# Antibody Fv design against a co-chaperone DjlA N-terminal domain-containing protein

Target, from Candidatus Moduliflexota (residues unprefixed): MKTPYSYLELAYLSMQIFANDGKVDMEELNKLLGIALRDNQIDEDEKKILQNIFAQVRQNEVNETVWERIHEIRKKYQF

Starting Fv (heavy H: and light L:, each numbered sequentially): VH: EVQLQQSGAELARPGASVKLSCKASGYTDDYDPMQWVKQRPGQGLEWIGAIVPSSGYTRYIQNFKGKATLTADKSSSTAYMQLSSLASEDSAVYYCARDDYSTPFGSMAYWGQGTSVTVSS VL: DIVMTQSPASLSMAIGEKVTIRCITSTDILFYLNWYQQKPGEPPKLLISESNQLAPGVPSRFSSSGYGTDFVFTIENMLSEDVADYYCLQRFNYPYTFGGGTKLEIK

In silico complex, binder last:
Amino acid sequence: MKTPYSYLELAYLSMQIFANDGKVDMEELNKLLGIALRDNQIDEDEKKILQNIFAQVRQNEVNETVWERIHEIRKKYQF
Amino acid sequence: EVQLQQSGAELARPGASVKLSCKASGYTDDYDPMQWVKQRPGQGLEWIGAIVPSSGYTRYIQNFKGKATLTADKSSSTAYMQLSSLASEDSAVYYCARDDYSTPFGSMAYWGQGTSVTVSS
Amino acid sequence: DIVMTQSPASLSMAIGEKVTIRCITSTDILFYLNWYQQKPGEPPKLLISESNQLAPGVPSRFSSSGYGTDFVFTIENMLSEDVADYYCLQRFNYPYTFGGGTKLEIK
């Protein structure tokens, strides 16, 4: 499921999102989550990357479904 | 420990409207959605839509746009679904279900007992 | 909308047998699939969330696995109390959609 390279892939995707001023759409979010949460678990490096991404997201800059999923992930994994 | 209490059975005539309620207790996170599901007698489960109580934001599956209207009252922890222009195909049991995102098992984990709606001419 | 193809529609099993129910999705939903049990006159009960997470109080004879588009639900050693309707639900993206259901009966 997860490979040694999943962190590099996640880091690359986070850079693309930061280049887009933190404006995450649902496809991008699902891709991040698919990498980070493939086995319903998150390690510390992946958690740190997701925390940094979510810190850049503003509620009024994403659609409500994206915001809802971010809220879910923050609560489930205690971000 | 979340409990959902739904309003009582409804008997309505074709063309009327009914408003169903679902009151949550034991949990009060207004950022977690309330979902609504329909089940006709002897049939499967059909997702209707969802509302986030804190924002009032709603979504509906296409078949229920214009049929169902979801609202929520945060102060009473109660969600509502109004069904309009009732027809015989609207006769069903309607469930509310609540997400609790604080647990890994939280998506549509808590269900009300259902409200029976019967539309008869 | 994401189409959920659940099979079989009905199943008769003897006590102690292994029950297998499948749910195939029209698009990749990662692990966002739940399984529900519903007995006559009752609301659905969550058994398994997010493909393989057993809900609190659910016996270990229930399990599920899958990722992407192909999901399998299993009851090891069926008991009479397992007679019910079973549904898969995708919660990957709105609108959420249920599978058509599986009626499980004792042979």

All structures and binding effects here are model predictions, and experiments might show otherwise.

## Trial 1: H:D32T and L:F92H

Computed binding goes down sharply. In CDR-H1, H:Asp32 starts with a hydrogen bond to His71 and a salt bridge to Lys75, while L:Phe92 in CDR-L3 rests against Asn30. Threonine lacks the charge and histidine is more polar, but with no reliable pose, neither can be singled out.

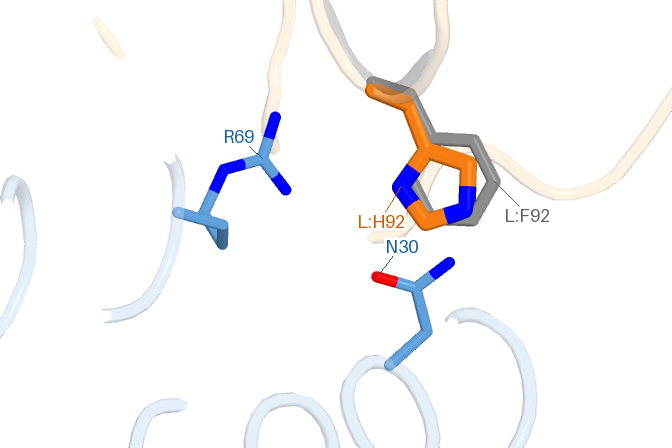
L:F92H overlaid on the earlier pose near Asn30 and Arg69, with the old side chain gray, the new one orange and target residues blue. The close-ups each come from a single predicted structure, whose polar contacts are dashed; the description keeps to bonds found in a majority of the models.

## Trial 2: H:V52Y and H:Y57R

This CDR-H2 pair is predicted to destabilize the complex severely. H:Val52 only grazes Glu68, and H:Tyr57 lies against Glu64. Arginine looks attractive beside these acids, yet the variant has no dependable placement. Crowding by the new tyrosine or loss of the old ring could be responsible.

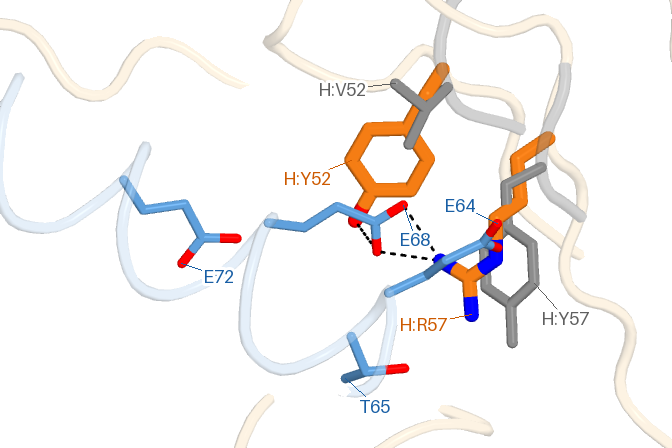
H:V52Y and H:Y57R near Glu64, Thr65, Glu68 and Glu72.

## Trial 3: H:Y101R and L:F92L

Predicted affinity is about unchanged, so the start remains the running best. H:Tyr101 in CDR-H3 hydrogen-bonds to Glu68 and contacts His71, Glu72 and Lys75, whereas arginine merely brushes Lys75. L:Leu92 preserves the Asn30 packing and a backbone bond to Arg69. New contacts, including H:Phe105 against Glu72, may compensate for the tyrosine.

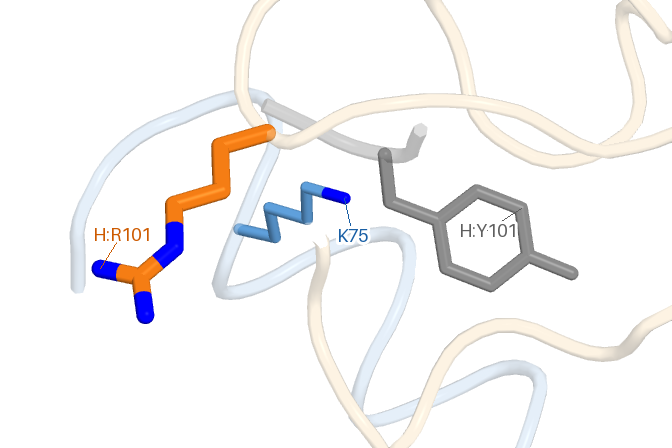
H:Y101R near Lys75, with the old binder overlaid on the new pose.

## Trial 4: H:D32L, H:Y101L and L:Y96F

The variant underperforms in silico. Both leucines find packing around Glu72, but the bonds from H:Asp32 to His71 and Lys75, and from H:Tyr101 to Glu68, disappear. In CDR-L3, L:Phe96 loses the tyrosine's faint contact with Glu68 and Arg69. Hydrocarbon probably substitutes poorly for polar groups on this charged helix.

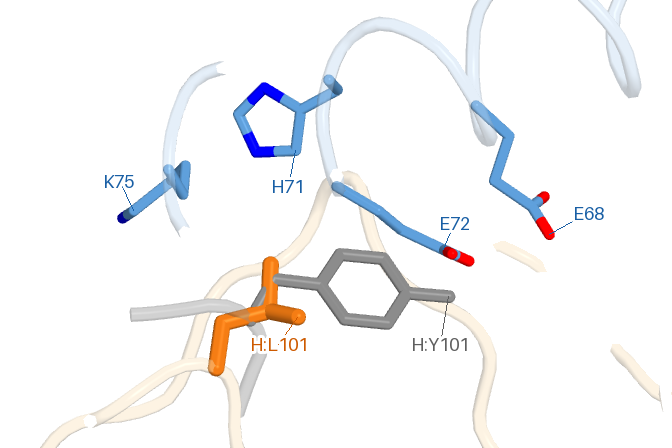
H:Y101L with Glu68, His71, Glu72 and Lys75.

## Trial 5: H:D32E and H:Y57L

Computed binding holds roughly level, and neither change is kept. Glutamate retains the Lys75 salt bridge, while H:Asp29 takes over hydrogen bonding to His71. H:Leu57 still leans on Glu64, suggesting that this contact does not require a ring.

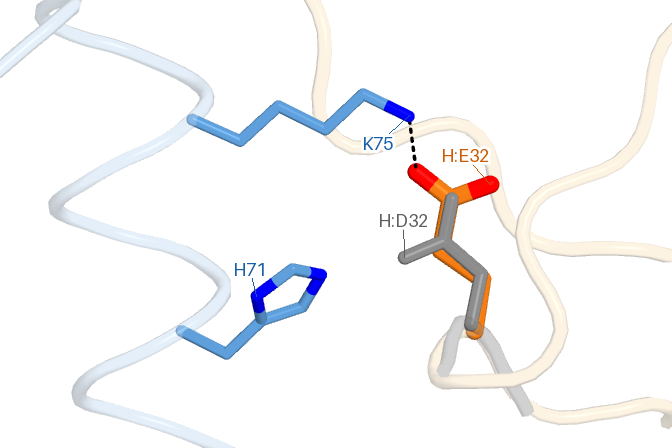
H:D32E beside His71 and Lys75.

## Trial 6: H:D29N and H:Y57K

Predicted affinity decreases steeply, and no convincing pose emerges. Asparagine removes the charge that pairs H:Asp29, in CDR-H1, with Lys75. Lysine replaces the tyrosine against Glu64, so again a base at H:57 accompanies a loss, though its share is unknown.

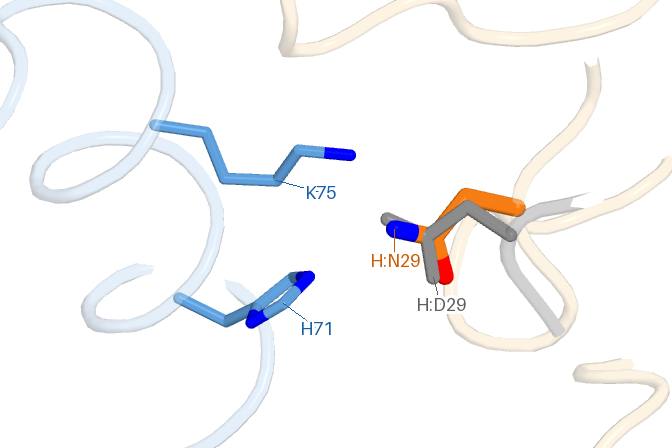
H:D29N near His71 and Lys75.

## Trial 7: H:Y57R, H:S102E and L:F92Y

These changes are predicted to diminish binding. H:Ser102 in CDR-H3 skims Lys75, so glutamate could in principle pair with it. However, the ring against Glu64 is gone and the one against Asn30 gains a hydroxyl. The pose is too uncertain to tell which matters.

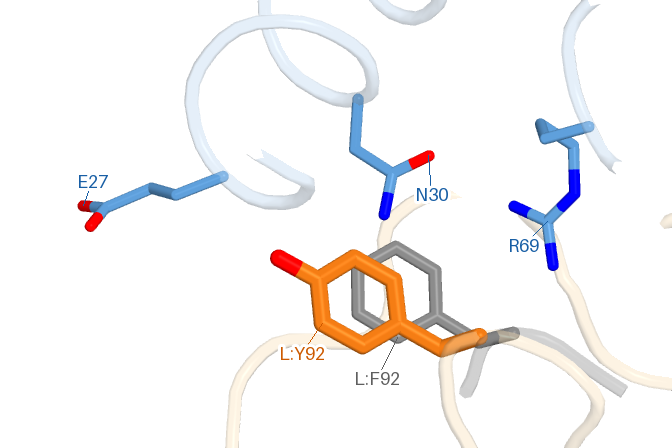
L:F92Y near Glu27, Asn30 and Arg69.

## Trial 8: H:V52N, L:Y32F and L:R91H

This combination is predicted to stabilize the complex and becomes the running best. H:Asn52 hydrogen-bonds to Glu68, which valine hardly reached. In CDR-L1, L:Phe32 stays against Arg69 without the hydroxyl. In CDR-L3, L:His91 keeps the backbone bond to Arg69, giving up a Glu72 salt bridge but also removing a positive charge beside Arg69. H:Tyr31 gains contacts with Glu64 and Trp67 too. The added bonding and reduced repulsion may both help.

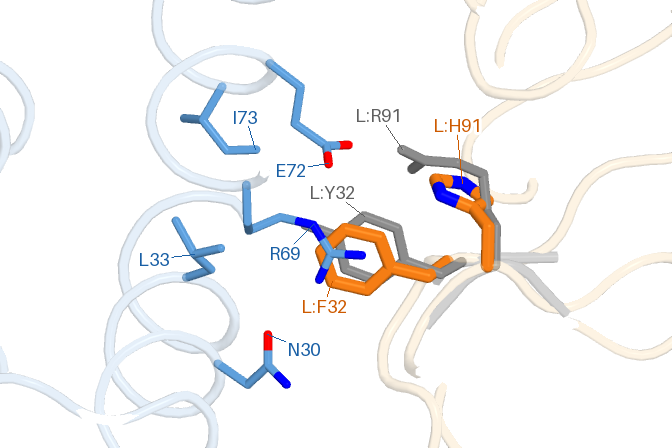
L:Y32F and L:R91H among Asn30, Leu33, Arg69, Glu72 and Ile73.

## Trial 9: H:Y31S, L:N52Q and L:H91S

Against the new running best, computed binding goes down. H:Tyr31 in CDR-H1 bonds to Glu64 and spreads over Trp67, Glu68 and His71; serine only just reaches His71. Lengthening L:Asn52 in CDR-L2 loses its hydrogen bond to Asn40. L:Ser91 retains the backbone bond to Arg69, making the other two changes likelier causes.

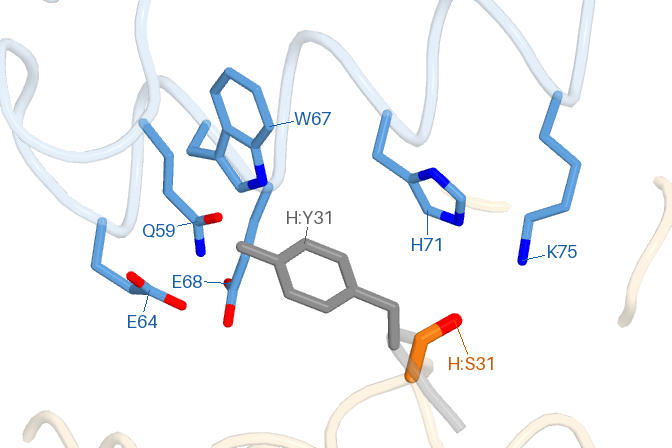
H:Y31S near Glu64, Trp67, Glu68 and His71.

## Trial 10: L:L30I and L:N93L

Predicted affinity increases, and both changes carry forward. In CDR-L1, L:Ile30 adds Asn30 to the Gly34 contact that leucine made. In CDR-L3, L:Leu93 settles against Met26, which asparagine scarcely touched. Nonpolar side chains plausibly suit the methionine and the helix surface left exposed by glycine.

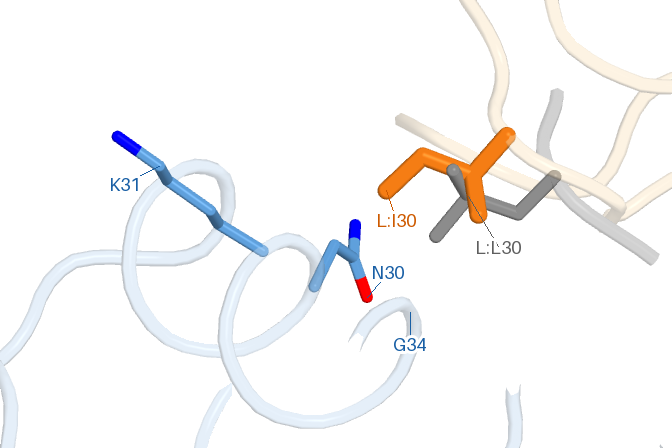
L:L30I beside Asn30, Lys31 and Gly34.

## Trial 11: L:F31W and L:Y96H

The pair underperforms the running best in silico. In CDR-L1, L:Trp31 keeps phenylalanine's Leu37 contact and adds a bond to the Gly34 backbone, while L:His96 loses a slight touch on Arg69. Hydrogen bonds to Asn40, Lys76 and Arg69 vanish elsewhere, so the bulkier ring may displace its neighbors.

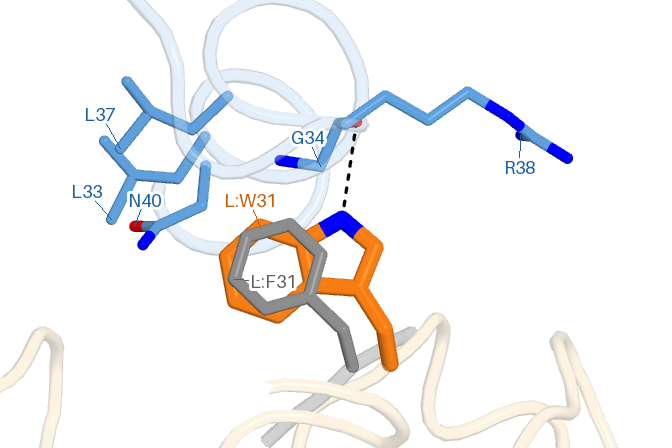
L:F31W near Gly34, Leu37, Arg38 and Asn40.

## Trial 12: H:D29I and L:F31L

A large drop in computed binding follows, with no trustworthy pose. Isoleucine cannot reproduce the bonds from H:Asp29 to His71 and Lys75, and leucine offers Leu37 less surface than phenylalanine. The result echoes the earlier removal of this aspartate, though neither trial isolates it.

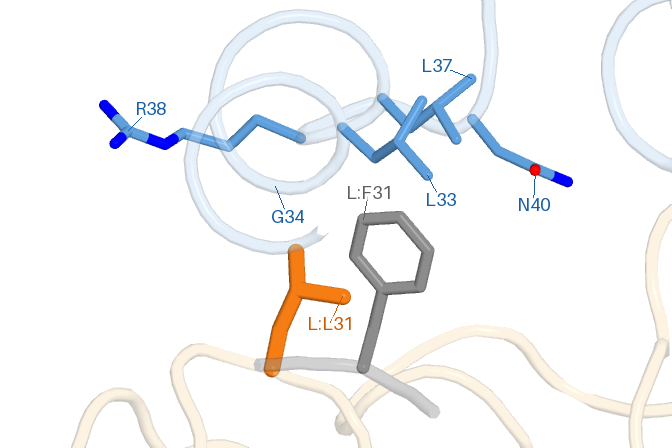
L:F31L near Gly34, Leu37, Arg38 and Asn40.

## Trial 13: L:F31Q and L:E50L

Together these are predicted to boost binding, giving a new running best. L:Gln31 trades ring packing on Leu37 for hydrogen bonds to the backbone of Gly34 and Leu37. Its slim, flexible amide may suit this helix end. In CDR-L2, L:Leu50 gives up the Lys76 salt bridge and only grazes Leu37.

The heavy chain adjusts as well: H:Asp100 gains a backbone bond to Lys76, while H:Asp32 loses Lys75 and sits near the like-charged Glu72. The credit cannot be divided between the changes.

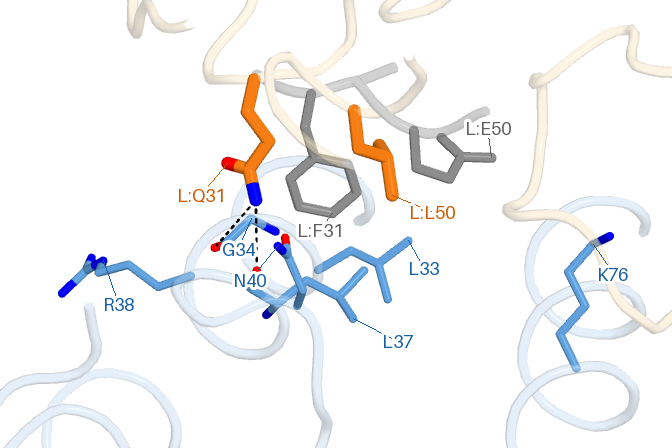
L:F31Q and L:E50L with Gly34, Leu37, Asn40 and Lys76.

## Trial 14: H:Y31D, H:P33T and L:Y96S

The trio is predicted to destabilize the complex greatly, leaving its placement unresolved. In the running best, H:Tyr31 covers Trp67, Glu68 and His71, H:Pro33 in CDR-H1 meets Glu68, and L:Tyr96 bonds to Arg69. Aspartate likely brings an unwelcome charge toward Glu68, threonine may loosen the loop, and serine is probably too short for Arg69.

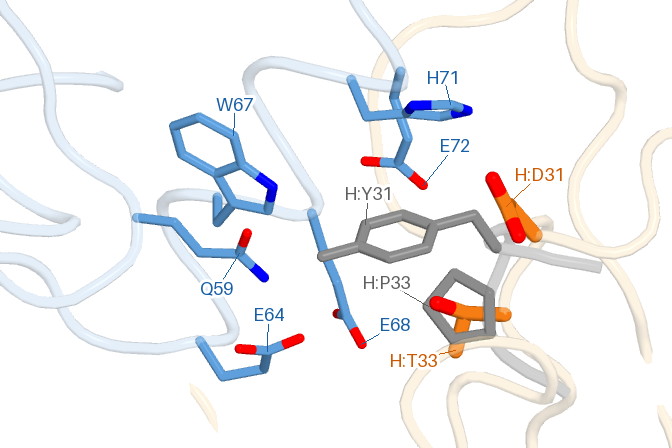
H:Y31D and H:P33T overlaid on the earlier pose near Trp67, Glu68 and His71.

## Trial 15: H:S55H, H:Y57F and L:F32W

Predicted affinity decreases substantially. In CDR-H2, H:His55 bonds to Glu64 where serine had no lasting contact, and H:Phe57 still lies against Glu64 and Thr65. L:Trp32 extends from Asn30 to Leu33 and Arg69. H:Phe105 loses Lys76 and H:Arg59 loses Thr65, but the contacts do not explain so large a fall.

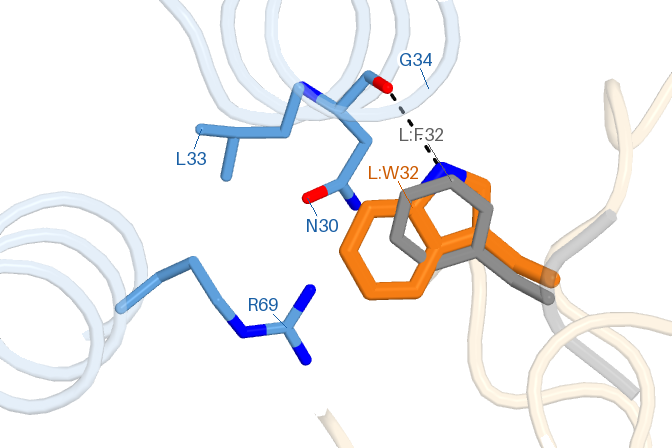
L:F32W among Asn30, Leu33, Gly34 and Arg69.

## Trial 16: H:Y57F and L:F92P

This variant underperforms badly in silico and lacks a credible pose. L:Phe92 rests on Glu27 and Asn30, with a backbone bond to Asn30. Proline removes the ring's broad surface and constrains the backbone, which may distort CDR-L3. The hydroxyl lost at H:57 could also matter.

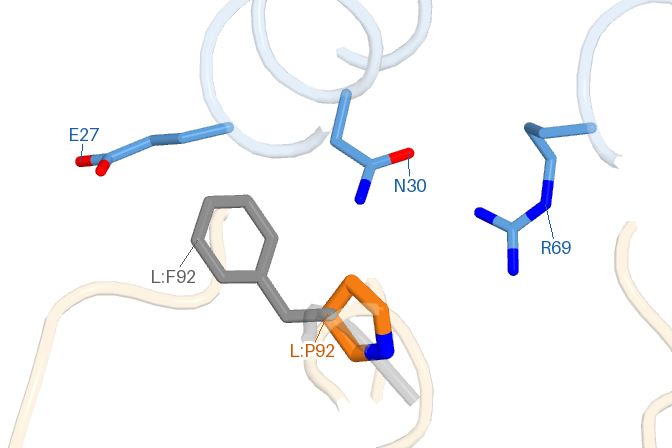
L:F92P overlaid on the earlier pose near Glu27, Asn30 and Arg69.

## The resulting design

The overall best comes from trial 13 and carries H:V52N, L:L30I, L:F31Q, L:Y32F, L:E50L, L:R91H and L:N93L. It far outperforms the start in silico, with moderate confidence in the modelled interface.

Final sequence: VH: EVQLQQSGAELARPGASVKLSCKASGYTDDYDPMQWVKQRPGQGLEWIGAINPSSGYTRYIQNFKGKATLTADKSSSTAYMQLSSLASEDSAVYYCARDDYSTPFGSMAYWGQGTSVTVSS VL: DIVMTQSPASLSMAIGEKVTIRCITSTDIIQFLNWYQQKPGEPPKLLISLSNQLAPGVPSRFSSSGYGTDFVFTIENMLSEDVADYYCLQHFLYPYTFGGGTKLEIK

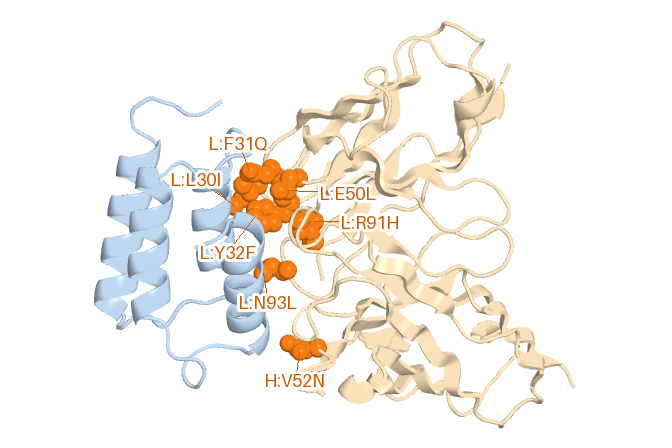
The final complex, with the target pale blue, the binder pale orange and side chains that differ from the start as orange spheres.

## What this target wants

Along the helix from Glu64 to Lys76, the predictions favor polar partners backed by aromatic packing: an acid at H:29 for His71 and Lys75, tyrosine at H:31 over Trp67, and asparagine at H:52 with arginine at H:59 for Glu68. H:Phe105, never varied, spans both helices, contacting Leu33, Leu37 and Ile73 among others.

From Met26 to Gly34, they favor nonpolar side chains at L:30, L:32, L:92 and L:93. Further along, amides fit: L:Gln31 for the backbone of Gly34 and Leu37, and L:Asn52 for Asn40. Near Arg69, they favor tyrosine at L:96 and histidine over arginine at L:91.

The predictions argue against neutralizing H:Asp29, shrinking H:Tyr31, placing a base or phenylalanine at H:57, using tryptophan at L:31 or L:32, and putting polar rings or proline at L:92. Every trial combines changes, so these preferences are inferences, and extra contacts alone do not guarantee better predicted binding.